Designing a minibinder for a CGGC domain-containing protein

An arginine on one of the target's helices is the landmark of this site, offering a positive charge at its tip and a long stem for other side chains to lie against. More arginines stand nearby, beside a hydrophobic patch. The target is a bacterial CGGC domain-containing protein, and the binder is a helical miniprotein of 71 residues. All structures and binding outcomes here come from computational prediction, not from measurement.

Target sequence: MVKVGIIRCQQTEDTCPGTSCFVARDHGAAHFQPLGETSVVGFVSCGGCSGRRAVQRAQLLARKGAEVIMLSTCMVRGSYGGTMTCPYIGPMREAIERVTGLPIVNGTH

Starting binder sequence: GPEEDRRRIARVAERIVARVEAAGRFSVRDFEQAVDEHDVSDAVHERATDRVGDALEERYGEFAFFRLLTQ

Predicted structure:
């Protein structure tokens, strides 16, 4: 069973409580499929643009036992009202990978 | 209060800038130690993160917070 930490876009929190991320997890679908059985150790936002706090939050997820960090689909494809990729996602992903040493999955559903 | 919080946050940013000047990088531990050393409360911790990020980007360019942060 793979322990995952999920970081979602804060900009979409008022309209999306993360439902599709957990539906995909429950069905082993989309970006969860290659991971097999998973357990979600935490589900947090990036902390706001520019996402600097996401790195500290990812390290916390790792300390809580996450073996993989998943960046939610809302960060990858749907930030800012669902029309564009988070502009900070490249540097953020690189920093998270470097700080945690964990593999990064680019999407959830 | 608010003025004291601003001074503590500024000192954290100064400490991290100094670490980067000396070592070329900083870590999450460096940041946590600076927060502890300057008595930055949990309530203002996120503001300290933003101030550090702004200070680094002013000196080292776009995305410097992410580029300079290590284990």
């Amino acid at each position: 069973m793979v322990k995952v930490g999920i970081i979602r876009c804060q900009q979409t929190e008022d309209t999306c409580p993360g439902t599709s991320c957990f539906v995909a997890r429950d069905h082993g679908a989309a970006h969860f499929q290659p991971l097999g059985e998973t357990s979600v150790v935490g589900f947090v936002s990036c902390g706001g643009c520019s996402g600097r706090r996401a790195v500290q939050r990812a390290q916390l997820l790792a300390r809580k036992g996450a073996e993989v960090i998943m960046l939610s689909t809302c960060m990858v494809r749907g930030s800012y009202g669902g029309t564009m990729t988070c502009p900070y996602i490249g540097p953020m992903r690189e920093a998270i990978e470097r700080v945690t040493g964990l593999p990064i999955v680019n999407g959830t559903h | 209060g608010p003025e004291e919080d601003r001074r503590r946050i500024a000192r954290v940013a100064e400490r991290i800038v100094a670490r980067v000047e000396a070592a070329g990088r900083f870590s999450v531990r460096d940041f946590e130690q600076a927060v502890d050393e300057h008595d930055v409360s949990d309530a203002v911790h996120e503001r300290a993160t933003d101030r550090v990020g702004d200070a680094l980007e002013e000196r080292y360019g776009e995305f410097a917070f992410f580029r300079l942060l290590t284990q």

The landmark is the target's R52. Each candidate adds mutations to the running best, initially the starting binder, and is compared with it.

What does H45S/R67Y do to the starting binder? The pair is predicted to be highly advantageous and becomes the running best. In helix 3, H45 only grazes the target's Q56, whereas S45 hydrogen-bonds to it. In helix 4, R67 hardly reaches the target's R98, while Y67 rests against the target's P91. Removing a positive charge near an arginine and laying a ring on a proline both make chemical sense, but neither mutation can be credited alone.

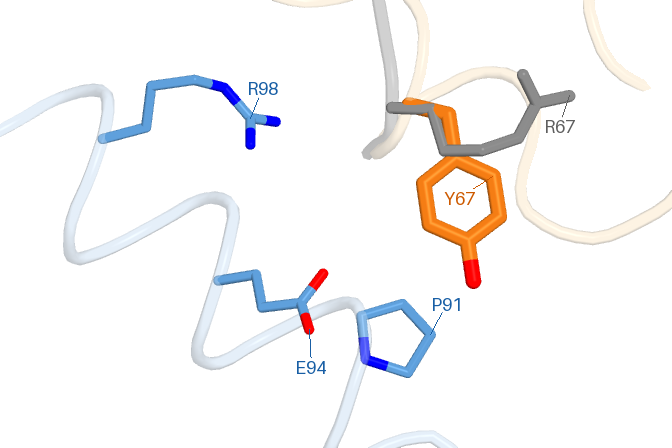
R67Y near the target's P91, E94 and R98, with the old side chain gray, the new one orange and target residues blue. These views use one predicted model apiece and draw its polar contacts as dashes; the description keeps to bonds found in a majority of the models.

How does V28M, in helix 2, fare? It is predicted to bind better and is carried forward. Both side chains touch the target's Q59 and V99, so the contacts alone do not explain the gain. The longer, flexible methionine may fit that surface more snugly.

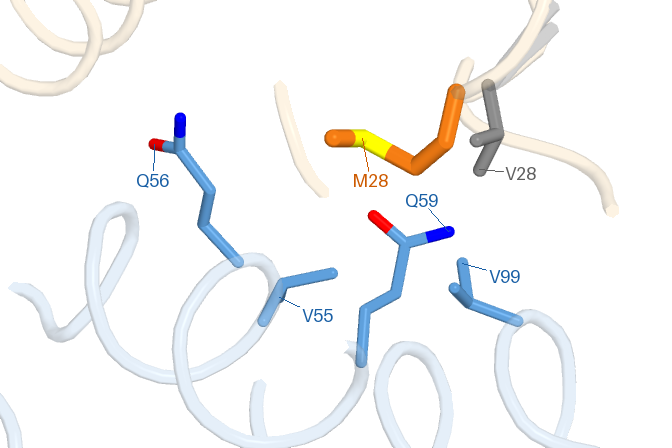
V28M with the target's V55, Q56, Q59 and V99.

What comes of adding a hydroxyl with F66Y? The mutation is predicted to be tolerated, with no real gain, and is not kept. In helix 4, F66 nestles among the target's S50, G51, R52, V55, P91, M92 and A95. Tyrosine keeps the contacts with P91, M92 and A95 and hydrogen-bonds to the backbone of S50, G51 and R52, but no longer lies against V55. The binder's Y67 also leaves P91. Polar gains may roughly offset the lost packing.

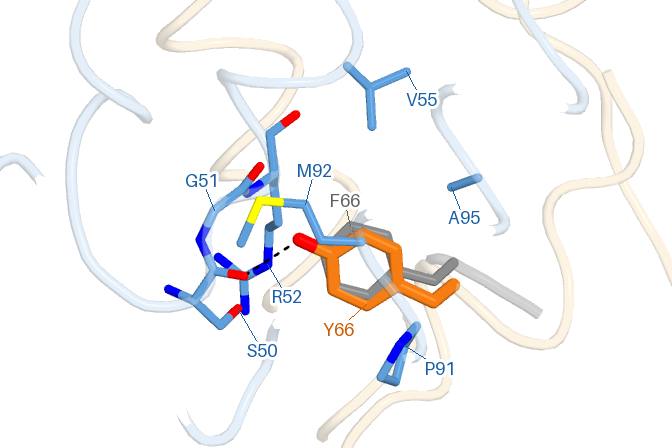
F66Y among the target's S50, G51, R52, V55, P91, M92 and A95.

What about F65L/L69N? The calculation strongly disfavors it, and it is dropped. In the running best, F65 of helix 4 lies against the target's R52, and L69, in the tail loop, touches the target's V99 while its backbone hydrogen-bonds to R98. The candidate cannot be placed reliably on the target. Losing the ring, making the leucine polar, or both could be responsible.

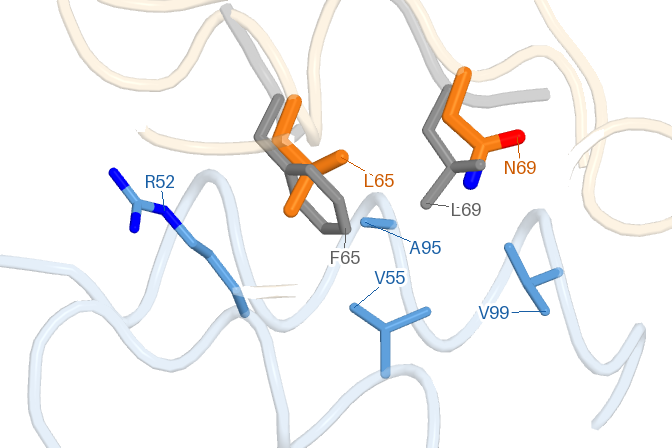
F65L/L69N, laid onto the earlier design's pose, with the target's R52, V55, A95 and V99.

How does the model respond to E46D, in helix 3? It finds the binder much less likely to bind, so glutamate stays. Yet D46, like E46, lies against the target's R53 and forms salt bridges with R53 and R57. The contacts offer no clear explanation, though an acid one carbon shorter may reach those arginines with poorer geometry.

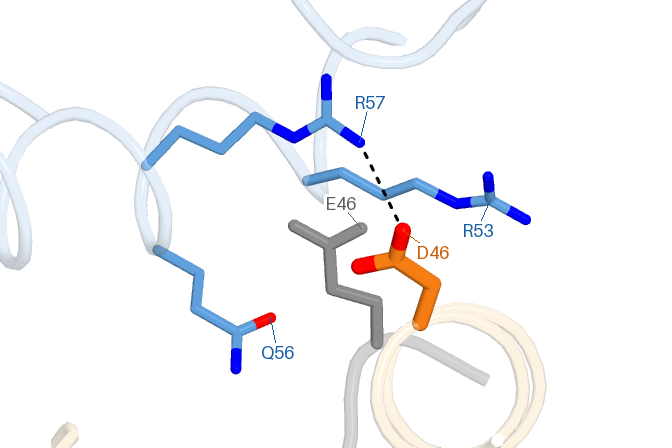
E46D beside the target's R53, Q56 and R57.

And the same shortening further along helix 3, E57D? This is predicted to be harmless but no improvement, and the running best stands. Aspartate preserves the salt bridge to the target's R52, while a backbone hydrogen bond to that arginine moves from the binder's D50 to its G53. R52 seems able to accommodate either acid.

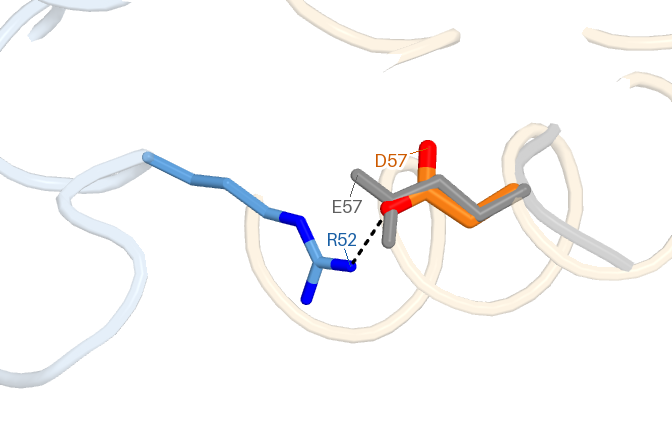
E57D next to the target's R52.

What happens with F65V/Y67L? The pair is predicted to be very damaging and is discarded. It removes the helix 4 rings that rest on the target's R52 and P91, and no dependable binding arrangement emerges. Flat aromatic faces may suit these surfaces better than small branched side chains, though the two effects cannot be separated.

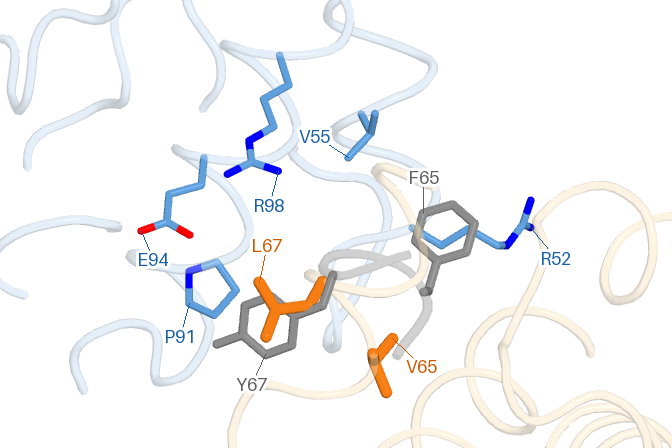
F65V/Y67L with the target's R52, V55, P91, E94 and R98.

Where does E46I lead? To a binder predicted to bind far worse, which is set aside. Isoleucine still touches the target's R53 but cannot form glutamate's salt bridges with R53 and R57, and the binder's S45 loses its hydrogen bond to the target's Q56. Together with E46D, this suggests that the position needs both negative charge and glutamate's reach.

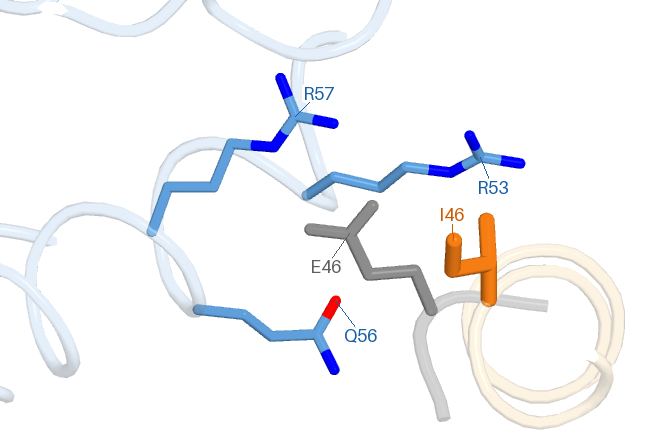
E46I beside the target's R53, Q56 and R57.

How does S45M/L69Q compare? It is heavily disfavored by the calculation and goes no further. Methionine gives up serine's hydrogen bond to the target's Q56 and finds no lasting partner. Q69 retains leucine's contacts with the target's R98 and V99, but puts a polar amide by the valine, and the binder's M28 slips off V99. Either mutation could account for the decline.

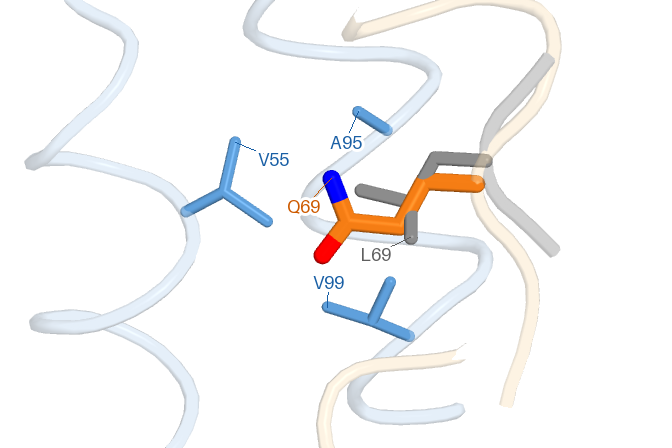
L69Q near the target's V55, A95 and V99.

What is the effect of F31Q/L69I? It is predicted to be very harmful and is not adopted. The model gives no trustworthy placement for this candidate. F31, in helix 2, only brushes the target's Q56, so its ring may matter more for the binder's own fold. Isoleucine branches closer to the backbone than leucine and might sit differently against the target's V99. Neither idea is tested alone.

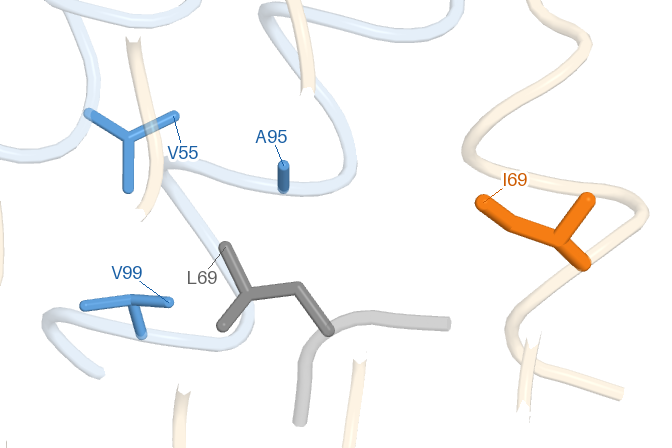
L69I, laid onto the earlier design's pose, with the target's V55, A95 and V99.

What does M28L bring? Predicted binding is worse, so methionine remains. Leucine keeps the contacts with the target's Q59 and V99 and adds V55 and Q56, while the binder's S45 loses its hydrogen bond to Q56. Touching more residues need not mean a better fit. Since methionine outperforms both valine and leucine, an unbranched chain may suit this spot.

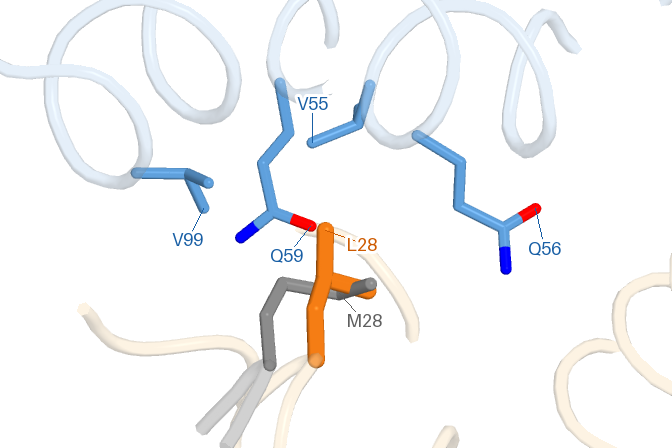
M28L with the target's V55, Q56, Q59 and V99.

How is F31Y received? By the model, it is less likely to bind, and phenylalanine is retained. Either ring makes only glancing contact with the target's Q56, so the interface does not explain the result. The hydroxyl may be awkward to accommodate within the binder itself.

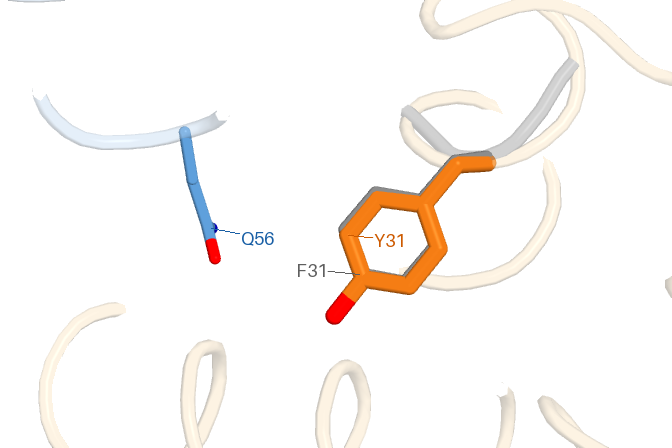
F31Y near the target's Q56.

What follows from introducing two acids with R47D/L69D? The combination is predicted to be severely damaging and is left behind. In helix 3, R47 scarcely meets the target's R53, whereas D47 forms a salt bridge with it. The binder's D50 gains one with the target's R52 too. However, D69 keeps only the backbone hydrogen bond to the target's R98 and loses V99, and the binder's Y67 comes off the target's P91. Lost hydrophobic packing may outweigh the new charge pairs, although neither mutation is isolated.

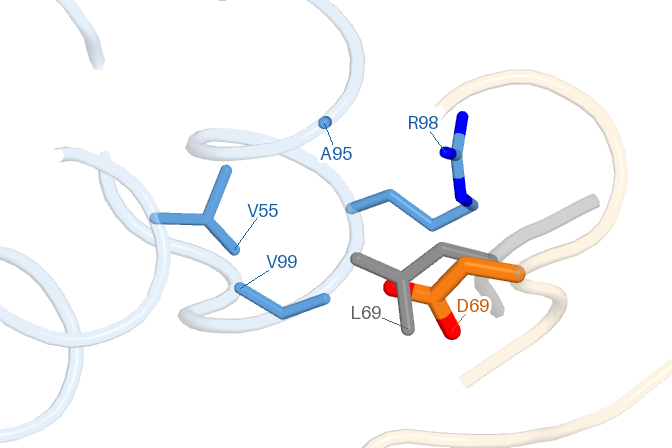
L69D with the target's V55, A95, R98 and V99.

What does the calculation make of E32L, in helix 2? It disfavors the mutation, and the running best is unchanged. E32 forms a salt bridge with the target's R63, while leucine only skims Q59 and R63. A charge pair is apparently traded for very little packing.

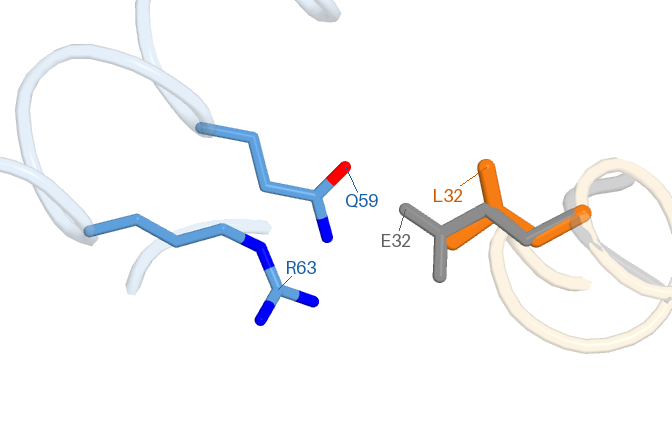
E32L beside the target's Q59 and R63.

How about E57W? It is predicted to bind much worse and is not taken up. The acid that pairs with the target's R52 gives way to a bulky, neutral ring, and the model finds no convincing way to seat the binder. Because aspartate is tolerated here, lost charge, added bulk or both are the likely cause.

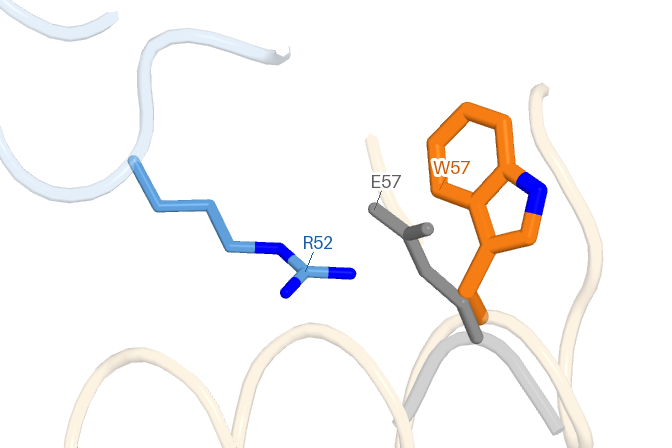
E57W, laid onto the earlier design's pose, with the target's R52.

What does S41A do in the loop before helix 3? It is predicted to be neutral, and serine stays. Neither residue makes sustained contact with the target, which probably explains why the hydroxyl matters so little.

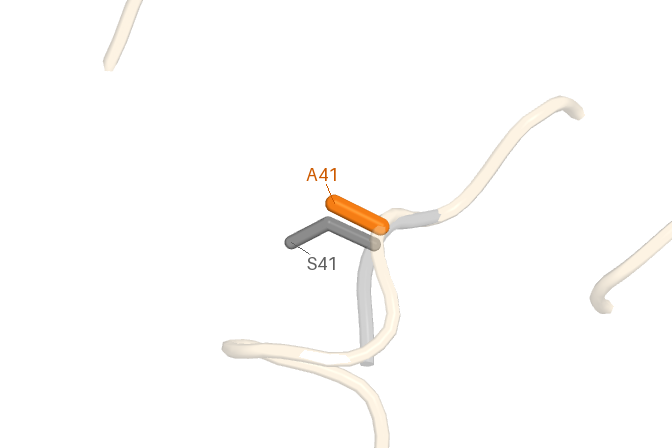
S41A, with no target residue close enough to be drawn.

What results from F63L, in the loop before helix 4? The mutation is predicted to be helpful and joins the running best. Phenylalanine touches the target's Y88 and P91, and leucine only Y88, but the binder's D50 gains a salt bridge with the target's R52. The smaller side chain may let the binder settle more favorably, though the contacts do not establish this.

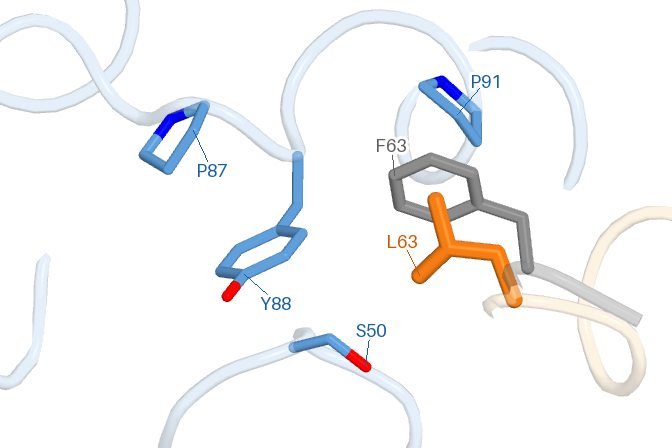
F63L with the target's S50, P87, Y88 and P91.

The best design overall therefore carries V28M/H45S/F63L/R67Y. It is predicted to bind far better than the starting binder, and its interface is modelled with confidence.

Final binder sequence: GPEEDRRRIARVAERIVARVEAAGRFSMRDFEQAVDEHDVSDAVSERATDRVGDALEERYGELAFFYLLTQ

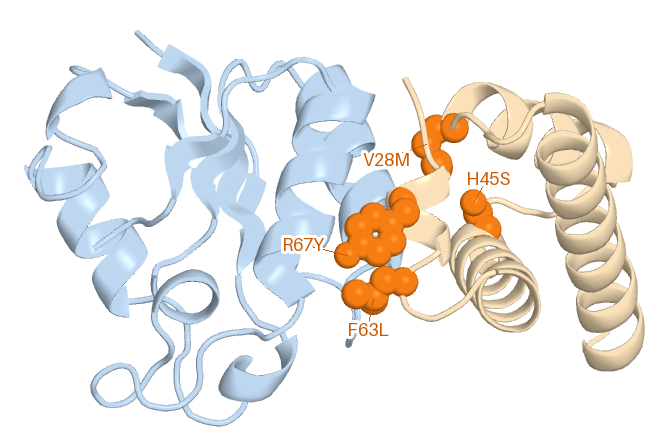
The whole final complex, with the target pale blue, the binder pale orange and side chains that differ from the start shown as orange spheres.

What does this target want from a binder? The predictions favor acids facing its arginines. The binder's E46 pairs with the target's R53 and R57 and appears to need its full length, while the binder's E32 pairs with R63. The target's R52 is met by the binder's D50, D54 and E57, with either acid acceptable at binder position 57. The binder's S45 and T49 supply small hydroxyl-bearing side chains that hydrogen-bond to the target's Q56.

Alongside these, the predictions favor well-fitted hydrophobic groups. The binder's F66 fills the patch around the target's V55, P91, M92 and A95, where tyrosine is also tolerated, and it is flanked by F65 on the target's R52 and Y67 on P91. Methionine is preferred at binder position 28, leucine at 63 and phenylalanine at 31. The binder's L69 covers the target's V55 and V99.

The calculations argue against shortening E46 or replacing the binder's E32, E46 or E57 with hydrophobic residues. Every candidate that changes its F65 or L69 also fares much worse, so both are best left alone, with the caveat that each of those candidates carries a second mutation.